The starting design is a 68-residue minibinder, posed against a baseplate assembly protein from Bacillota; the stretch of target used here may be only one domain of it. Every structure below is modelled, and every binding effect is judged in silico, from how a model rates the interface, not from an experiment.

Target sequence: MSYQRARERQSRQDNYNTSELGNVTSSGKEINAIGLGEYREVPLIAPFGIRWNPPSGASVQLIKNWSMGSNIVAVGTIVDEEIEPGEVELYSQGGAKIQLKNDGTVIINEHFKINPDGSTERI
Starting binder sequence: SEKTFDRTREELFEVMKEKLDELVKEDPEGAIRSIKNLKKYQKLVPFTKEQIEELSKDVDKKIAEAAQ

Three parts of the binder meet the target. Its leading loop runs along target residues 38 to 41: Lys3 and Phe5 pair backbone to backbone with target Arg40 and Glu38, and the side chains of Lys3 and Arg7 form salt bridges with target Glu41 and Glu38. The first helix sets Leu12, Val15 and Met16 against a patch around target Ile34 and Leu36. The second helix brings Arg33, Ser34, Asn37 and Tyr41 to target strand residues such as Asn23, Gly57 and Ser59. This design is the first baseline; each mutant is compared with the baseline of the moment, and replaces it only if predicted to bind better.

The first mutant combines two edits, Thr4 to His and Asp27 to Leu. Thr4, in the leading loop, rests on target Tyr39, while Asp27, in the loop between the helices, only grazes target Ser56. The pair is expected to be a weaker binder, so the baseline stays. His4 keeps Tyr39 and adds target Ser70, and Leu27 still grazes Ser56. These contacts don't explain the drop, and the two edits can't be told apart.

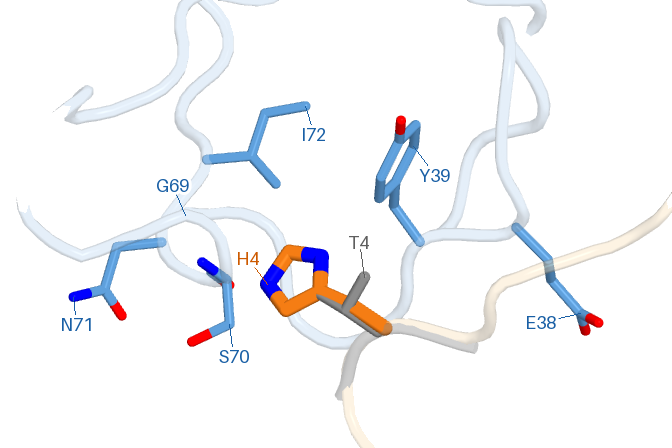
Thr4 to His, with the old side chain in gray, the new one in orange and target residues, including Tyr39 and Ser70, in blue. Here and below, any dashes link polar atoms that lie close in one sampled model; a bond that most other predictions lack is treated as absent in the text.

Next come Arg7 to Gln and Leu44 to Ile. Arg7 forms a salt bridge with target Glu38, though it also lies near the like-charged Arg40; Leu44, on the second helix, touches target Leu21. The calculation strongly disfavors this mutant, and the baseline is kept. The model finds no pose it trusts, so there are no new contacts to read. One plausible factor is that neutral Gln can't replace the charge pairing with Glu38, but the Leu44 edit may share the blame.

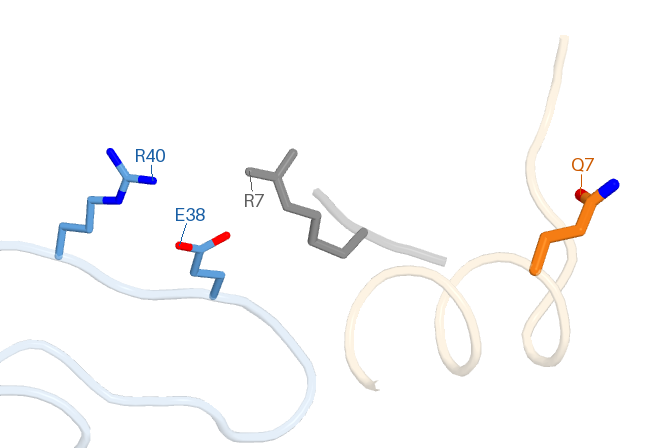
Arg7 to Gln, laid onto the earlier design's pose, near target Glu38 and Arg40.

Glu2 to Asn is a single edit near the start of the chain, where Glu2 has no lasting contact with the target. Predicted affinity is essentially unchanged, and the baseline stands. Asn2 does gain contacts: it touches target Glu41 and its side chain hydrogen-bonds to the backbone of target Ile72. Apparently these additions count for little in the prediction.

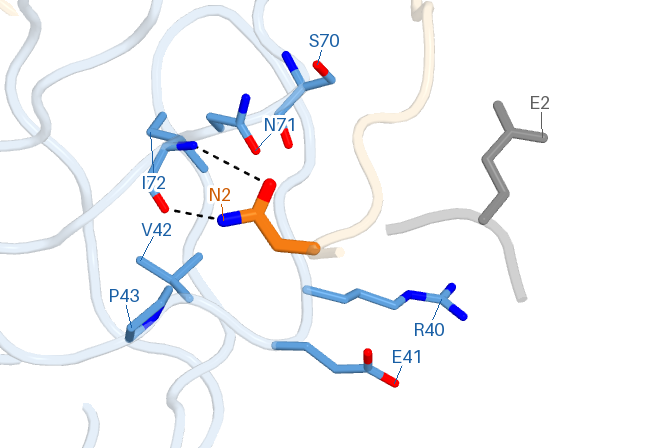
Glu2 to Asn, with the old binder laid onto the new pose, near target Glu41 and Ile72.

The next mutant changes Leu12 to Glu. Leu12 sits on the first helix and covers target Leu36, Gly37 and Glu38. The edit is predicted to destabilize the complex severely, and is dropped. No trustworthy pose emerges. The likely reason is that a greasy side chain gives way to a negative charge, beside Leu36 and the equally negative Glu38.

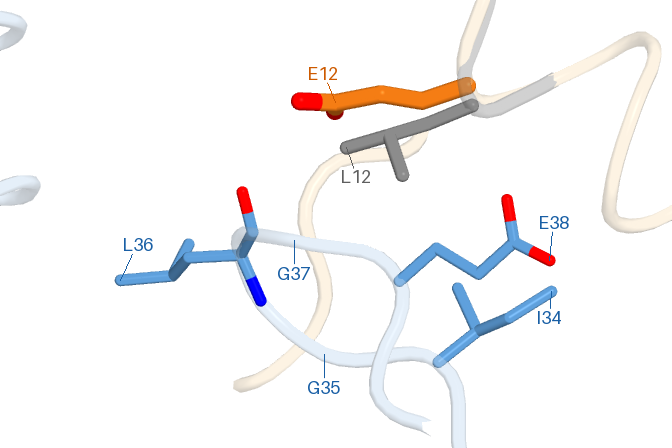
Leu12 to Glu, laid onto the earlier design's pose, near target Leu36, Gly37 and Glu38.

Gly30 to Tyr tests the start of the second helix, where Gly30 comes only marginally close to target Ser56 and Gly57. This mutant is expected to be a weaker binder, and the baseline remains. Again the model can't settle on a pose. Tyr is far larger than Gly, so crowding is a reasonable guess.

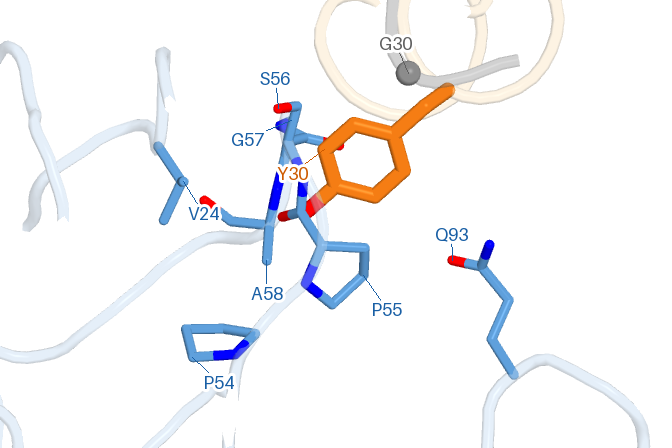
Gly30 to Tyr, laid onto the earlier design's pose, near target Ser56 and Gly57.

Phe5 to Met returns to the leading loop. Phe5 pairs through its backbone with target Glu38, and its side chain lies against Glu38 and Arg40. The calculation neither favors nor disfavors the edit, and Phe5 stays in the baseline. Met5 keeps every one of these contacts, which fits the neutral result: the pairing runs through the backbone, and Met is also a sizeable nonpolar side chain.

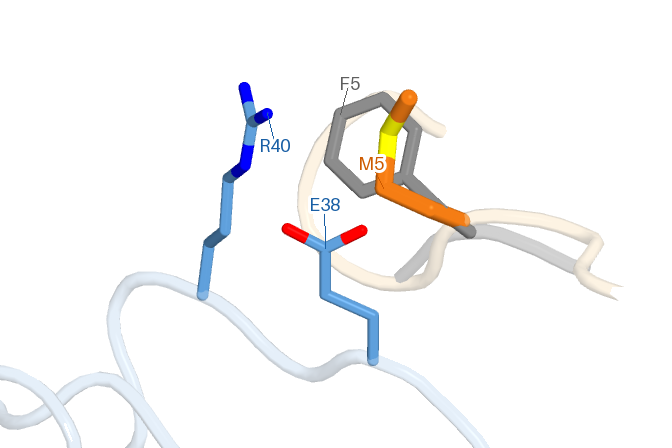
Phe5 to Met, near target Glu38 and Arg40.

In the next mutant, Met16 becomes Gln. Met16 is on the first helix, against target Ile34. Predicted affinity is about the same, so the baseline doesn't change. Gln16 still touches Ile34; it is similar in length to Met, which may be why its added polarity costs little.

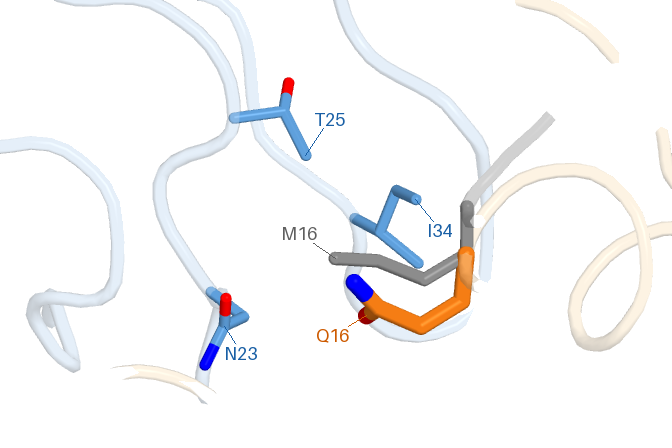
Met16 to Gln, near target Ile34.

Phe5 to Val and Asn37 to Asp are made together. Phe5 has the contacts just described, and the side chain of Asn37, on the second helix, hydrogen-bonds to the backbone of target Gly57. The mutant is predicted to bind about as well as the baseline, which is retained. Val5 keeps the contacts of Phe5. Asp37 switches to target Ser59, bonding to both its backbone and its side chain, while Lys3 loses its salt bridge with Glu41 and Tyr41 loses touch with Ser59. Gains and losses may simply offset each other.

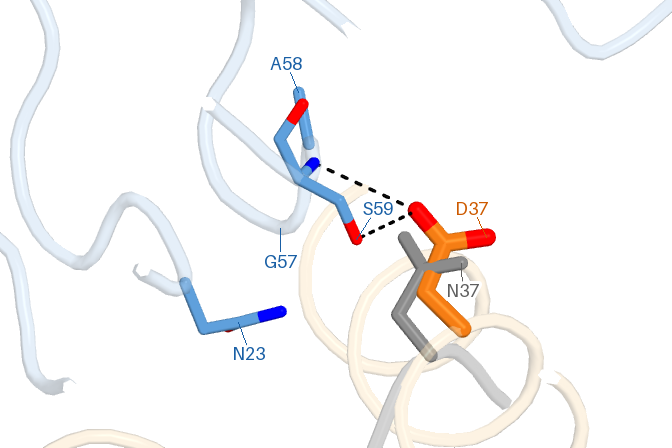
Asn37 to Asp, near target Gly57 and Ser59.

Two edits on the second helix follow: Arg33 to Lys and Tyr41 to Lys. Arg33 lies over target Pro55 and Gly57 and hydrogen-bonds to the backbone of Ser56 and to Gln93; Tyr41 covers target Leu21, Ser59 and Ile78. Predicted affinity is far lower, and neither edit is kept. The model offers no dependable pose. At position 41, at least, a charged chain is a poor stand-in for an aromatic ring beside Leu21 and Ile78, but the share of each edit is unknown.

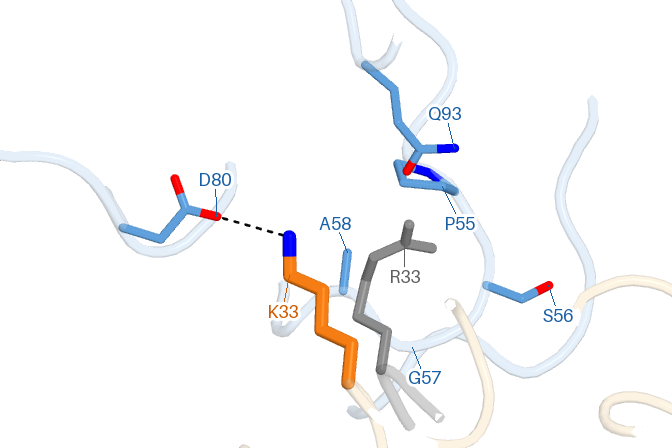
Arg33 to Lys, near target Pro55, Ser56, Gly57 and Gln93.

The next mutant carries Thr4 to Ile and Val45 to Leu. Thr4 touches target Tyr39; Val45, in the loop after the second helix, has no steady contact. This mutant is expected to be a much stronger binder, and both edits enter the new baseline. Ile4 now reaches target Tyr39, Lys64, Gly69 and Ile72, while Leu45 only brushes Leu21, Ile34 and Gly35. Elsewhere, the backbone of Ser34 bonds to target Asn23, Leu38 meets Asn23 and Phe47 meets Ile34, though the Lys3 salt bridge with Glu41 and the contact of Leu12 with Leu36 go. A larger greasy side chain near Ile72 probably helps, but the edits aren't separated.

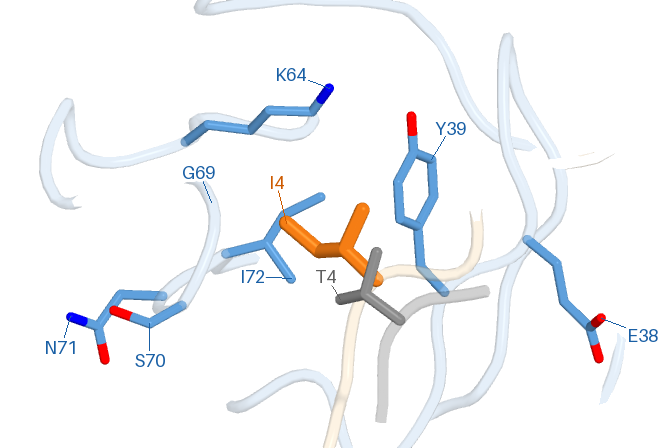
Thr4 to Ile, near target Tyr39, Lys64, Gly69 and Ile72.

On this baseline, Phe5 to Leu is paired with Asn37 to Leu. Phe5 keeps its backbone pairing with Glu38 and touches Arg40; Asn37 bonds to the backbone of Gly57. The calculation disfavors the mutant heavily, and the baseline holds. Leu5 preserves the pairing and touches both Glu38 and Arg40. Leu37 touches target Ala58 instead, Ile4 loses Lys64, and the backbone bond from Ser34 to Asn23 disappears. A Leu side chain can't hydrogen-bond, which may hurt at position 37, though the mutant doesn't isolate it.

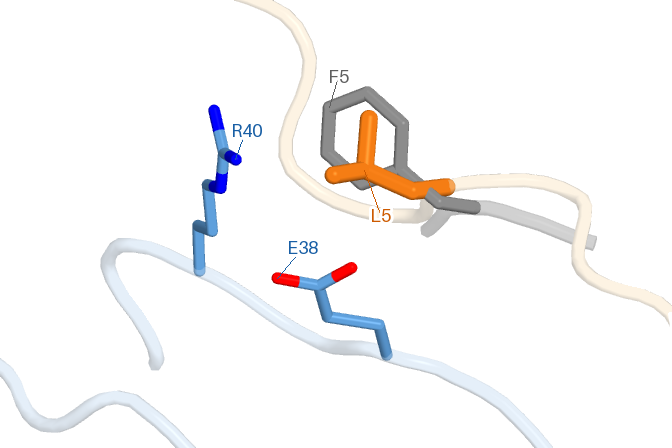
Phe5 to Leu, near target Glu38 and Arg40.

Now Asn37 becomes Glu and Leu44 becomes Gln. Asn37 holds the backbone of Gly57, and Leu44 rests on Leu21. The pair is predicted to stabilize the complex, so both edits join the baseline. Glu37 hydrogen-bonds to target Ser59, despite sitting near the like-charged Asp80, and Gln44 still touches Leu21. Ile4 loses Gly69, and the Ser34 backbone bond to Asn23 is lost too. The contacts don't clearly account for the gain, nor say which edit brings it.

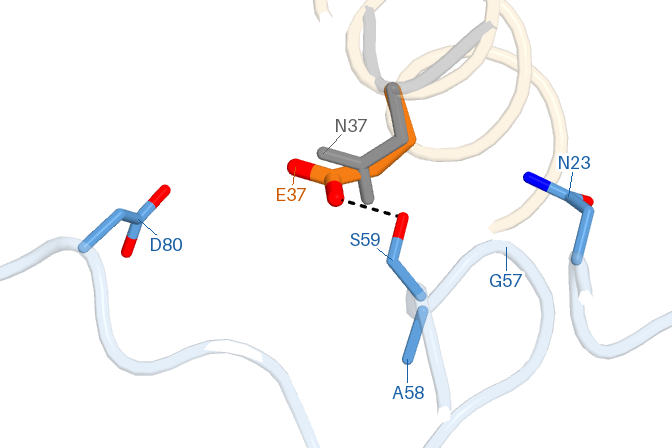
Asn37 to Glu, near target Gly57, Ser59 and Asp80.

Leu23 to Lys and Leu45 to Gln form the next mutant. Leu23, on the first helix, touches target Ser56; Leu45 brushes Leu21, Ile34 and Gly35. Predicted affinity falls far below the baseline, which stays. Yet Lys23 still touches Ser56, Gln45 still brushes Leu21 and Ile34, and Met16 even gains Asn23. So large a drop isn't explained by the contacts.

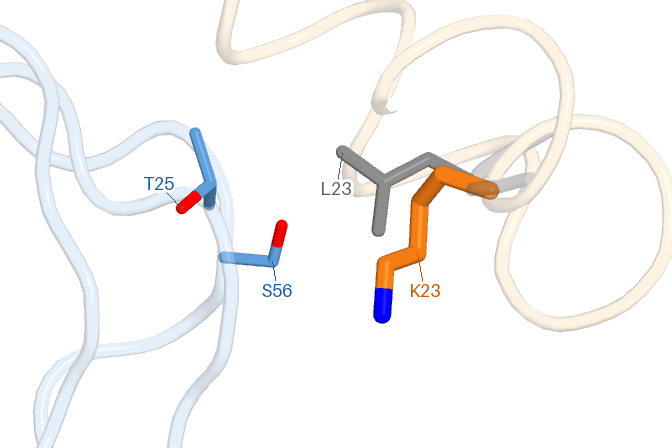
Leu23 to Lys, near target Thr25 and Ser56.

Val15 to Leu is a single edit on the first helix, where Val15 touches target Ile34 and Glu38. The mutant is favored by the calculation, and Leu15 is carried forward. It touches the same two residues, while Lys3 gains a side-chain hydrogen bond to the backbone of Glu41 and contact with Ile72. Leu12 loses Glu38 and Met16 loses Thr25. The slightly larger greasy side chain probably fills the space by Ile34 better.

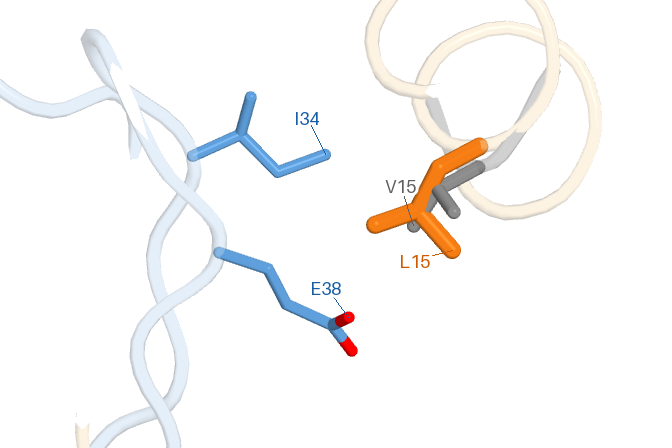
Val15 to Leu, near target Ile34 and Glu38.

The following mutant joins Ser1 to Gln with Ser34 to Lys. Ser1 has no steady contact, whereas Ser34, on the second helix, hydrogen-bonds to target Asn23. The result is expected to be a far weaker binder, and the baseline is unchanged. No reliable pose is found. Lys is much bulkier than Ser and carries a charge, so it may not fit at position 34, though Gln1 is present as well.

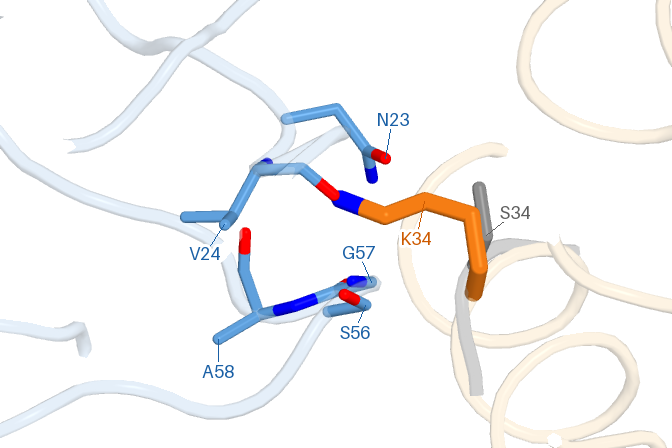
Ser34 to Lys, laid onto the earlier design's pose, near target Asn23 and Gly57.

Leu12 to Ser and Leu15 to Ala both fall on the first helix. Leu12 covers target Leu36 and Gly37; Leu15 covers Ile34 and Glu38. Together they are predicted to destabilize the complex greatly, and both are set aside. The pose shifts. Ser12 hydrogen-bonds to the backbone of Gly35 and Leu36, but Ala15 only skims Ile34 and Glu38. Met16 gains Asn23 and Leu45 gains Leu21, while Lys3 loses Ile72 and its bond to the backbone of Glu41, and Ile4 loses Lys64. Trimming two greasy side chains at once likely weakens this patch.

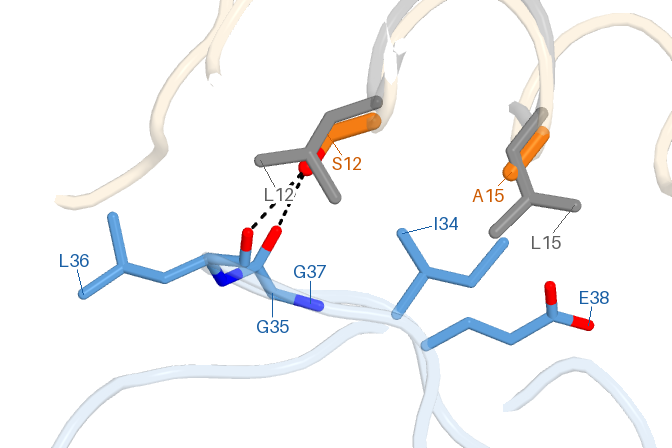
Leu12 to Ser and Leu15 to Ala, with the old binder laid onto the new pose, near target Ile34, Leu36 and Glu38.

Lys3 to Gly is tried alone. In the baseline Lys3 has a salt bridge with target Glu30, backbone pairing with Arg40, a side-chain hydrogen bond to the backbone of Glu41, and contact with Ile72. The mutant is disfavored by the calculation, and Lys3 stays. Gly3 retains only the backbone pairing with Arg40. With no side chain, it can't supply the rest, which plausibly explains the loss.

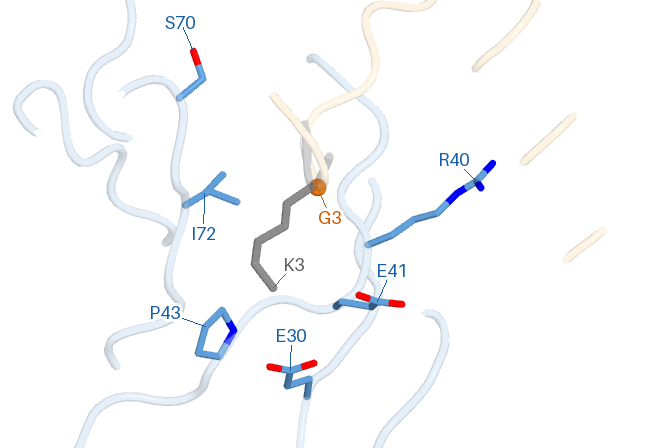
Lys3 to Gly, near target Glu30, Arg40, Glu41 and Ile72.

Ser34 to Pro and Gln44 to Arg come next. Ser34 bonds to Asn23, and Gln44 touches Leu21. Predicted affinity is much lower, and the baseline survives. Pro34 touches Gly57 but has no side-chain group to hydrogen-bond with Asn23, a likely cost. Arg44 still touches Leu21. Leu12 gains Ile34 and Glu38 and Met16 gains Asn23, whereas Lys3 loses Ile72 and the backbone of Glu41, and Leu23 loses Ser56. The edits remain entangled.

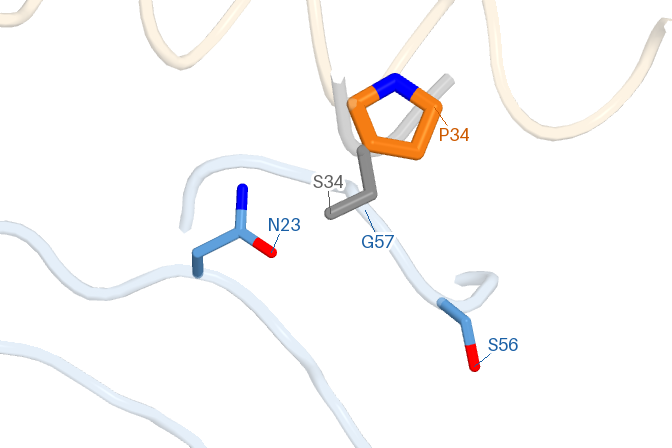
Ser34 to Pro, near target Asn23 and Gly57.

Another mutant combines Lys19 to Phe with Glu37 to Arg. Lys19, on the first helix, touches target Thr25; Glu37 bonds to Ser59 near Asp80. It is expected to be a far weaker binder, and neither edit is adopted. Locally the contacts look richer: Phe19 touches Thr25, Ser56 and Gly57, and Arg37 bonds to the backbone of Gly57 and forms a salt bridge with Asp80. Met16 also gains Asn23. But Lys3 loses Ile72, Ile4 loses Lys64 and Leu15 loses Ile34, so the new contacts may come at the expense of the rest of the interface.

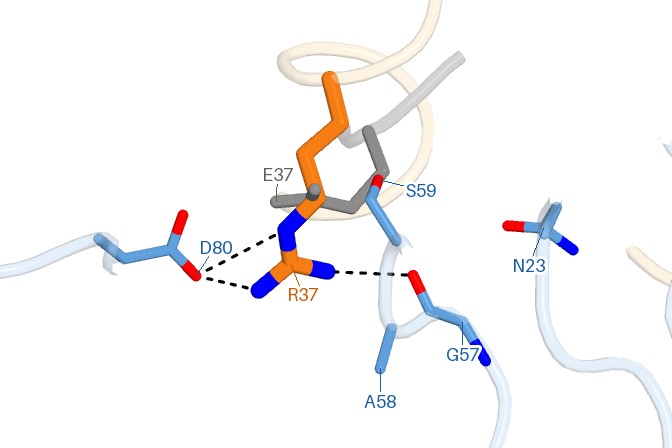
Glu37 to Arg, near target Gly57, Ser59 and Asp80.

That was the last mutant. The best design is therefore the baseline with Ile4, Leu15, Glu37, Gln44 and Leu45, and it is predicted to bind far better than the starting design.

Final binder sequence: SEKIFDRTREELFELMKEKLDELVKEDPEGAIRSIKELKKYQKQLPFTKEQIEELSKDVDKKIAEAAQ

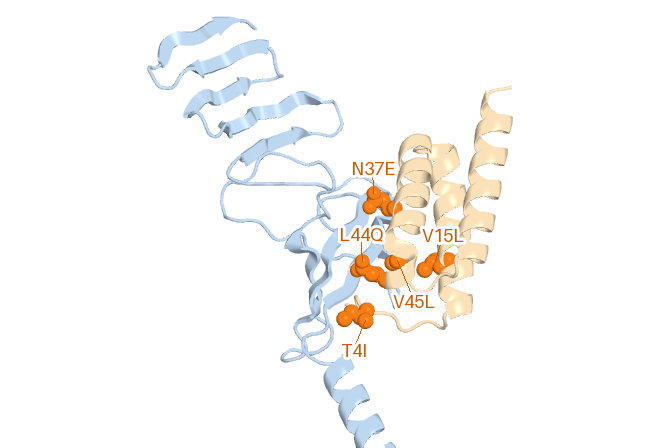
The whole final complex, with the target in pale blue, the binder in pale orange and the side chains that differ from the start as orange spheres.

What does this target want from a binder? In the leading loop, the predictions favor a long, positive side chain at position 3, to reach Glu30 and the backbone of Glu41, and probably a greasy one at position 4, near Tyr39 and Ile72. Position 5 pairs through its backbone and tolerates Met, and seemingly Val. Arg7 is best kept for Glu38, though its only test came with a second edit.

On the first helix, position 12 wants a greasy side chain and certainly not a negative one, and position 15 favors Leu over Val, beside Ile34. Position 16 is forgiving, at least toward Gln. On the second helix, the safer course is to keep Arg33, a small hydrogen-bonding Ser34 and an aromatic Tyr41, since the mutants that change them fare far worse, always with another edit present. Position 37 seems to suit Glu, while Leu and Arg appear in mutants that do badly. Bulk at Gly30 is best avoided. Above all, a new contact is not a gain in itself: several mutants add contacts and are still predicted to bind worse.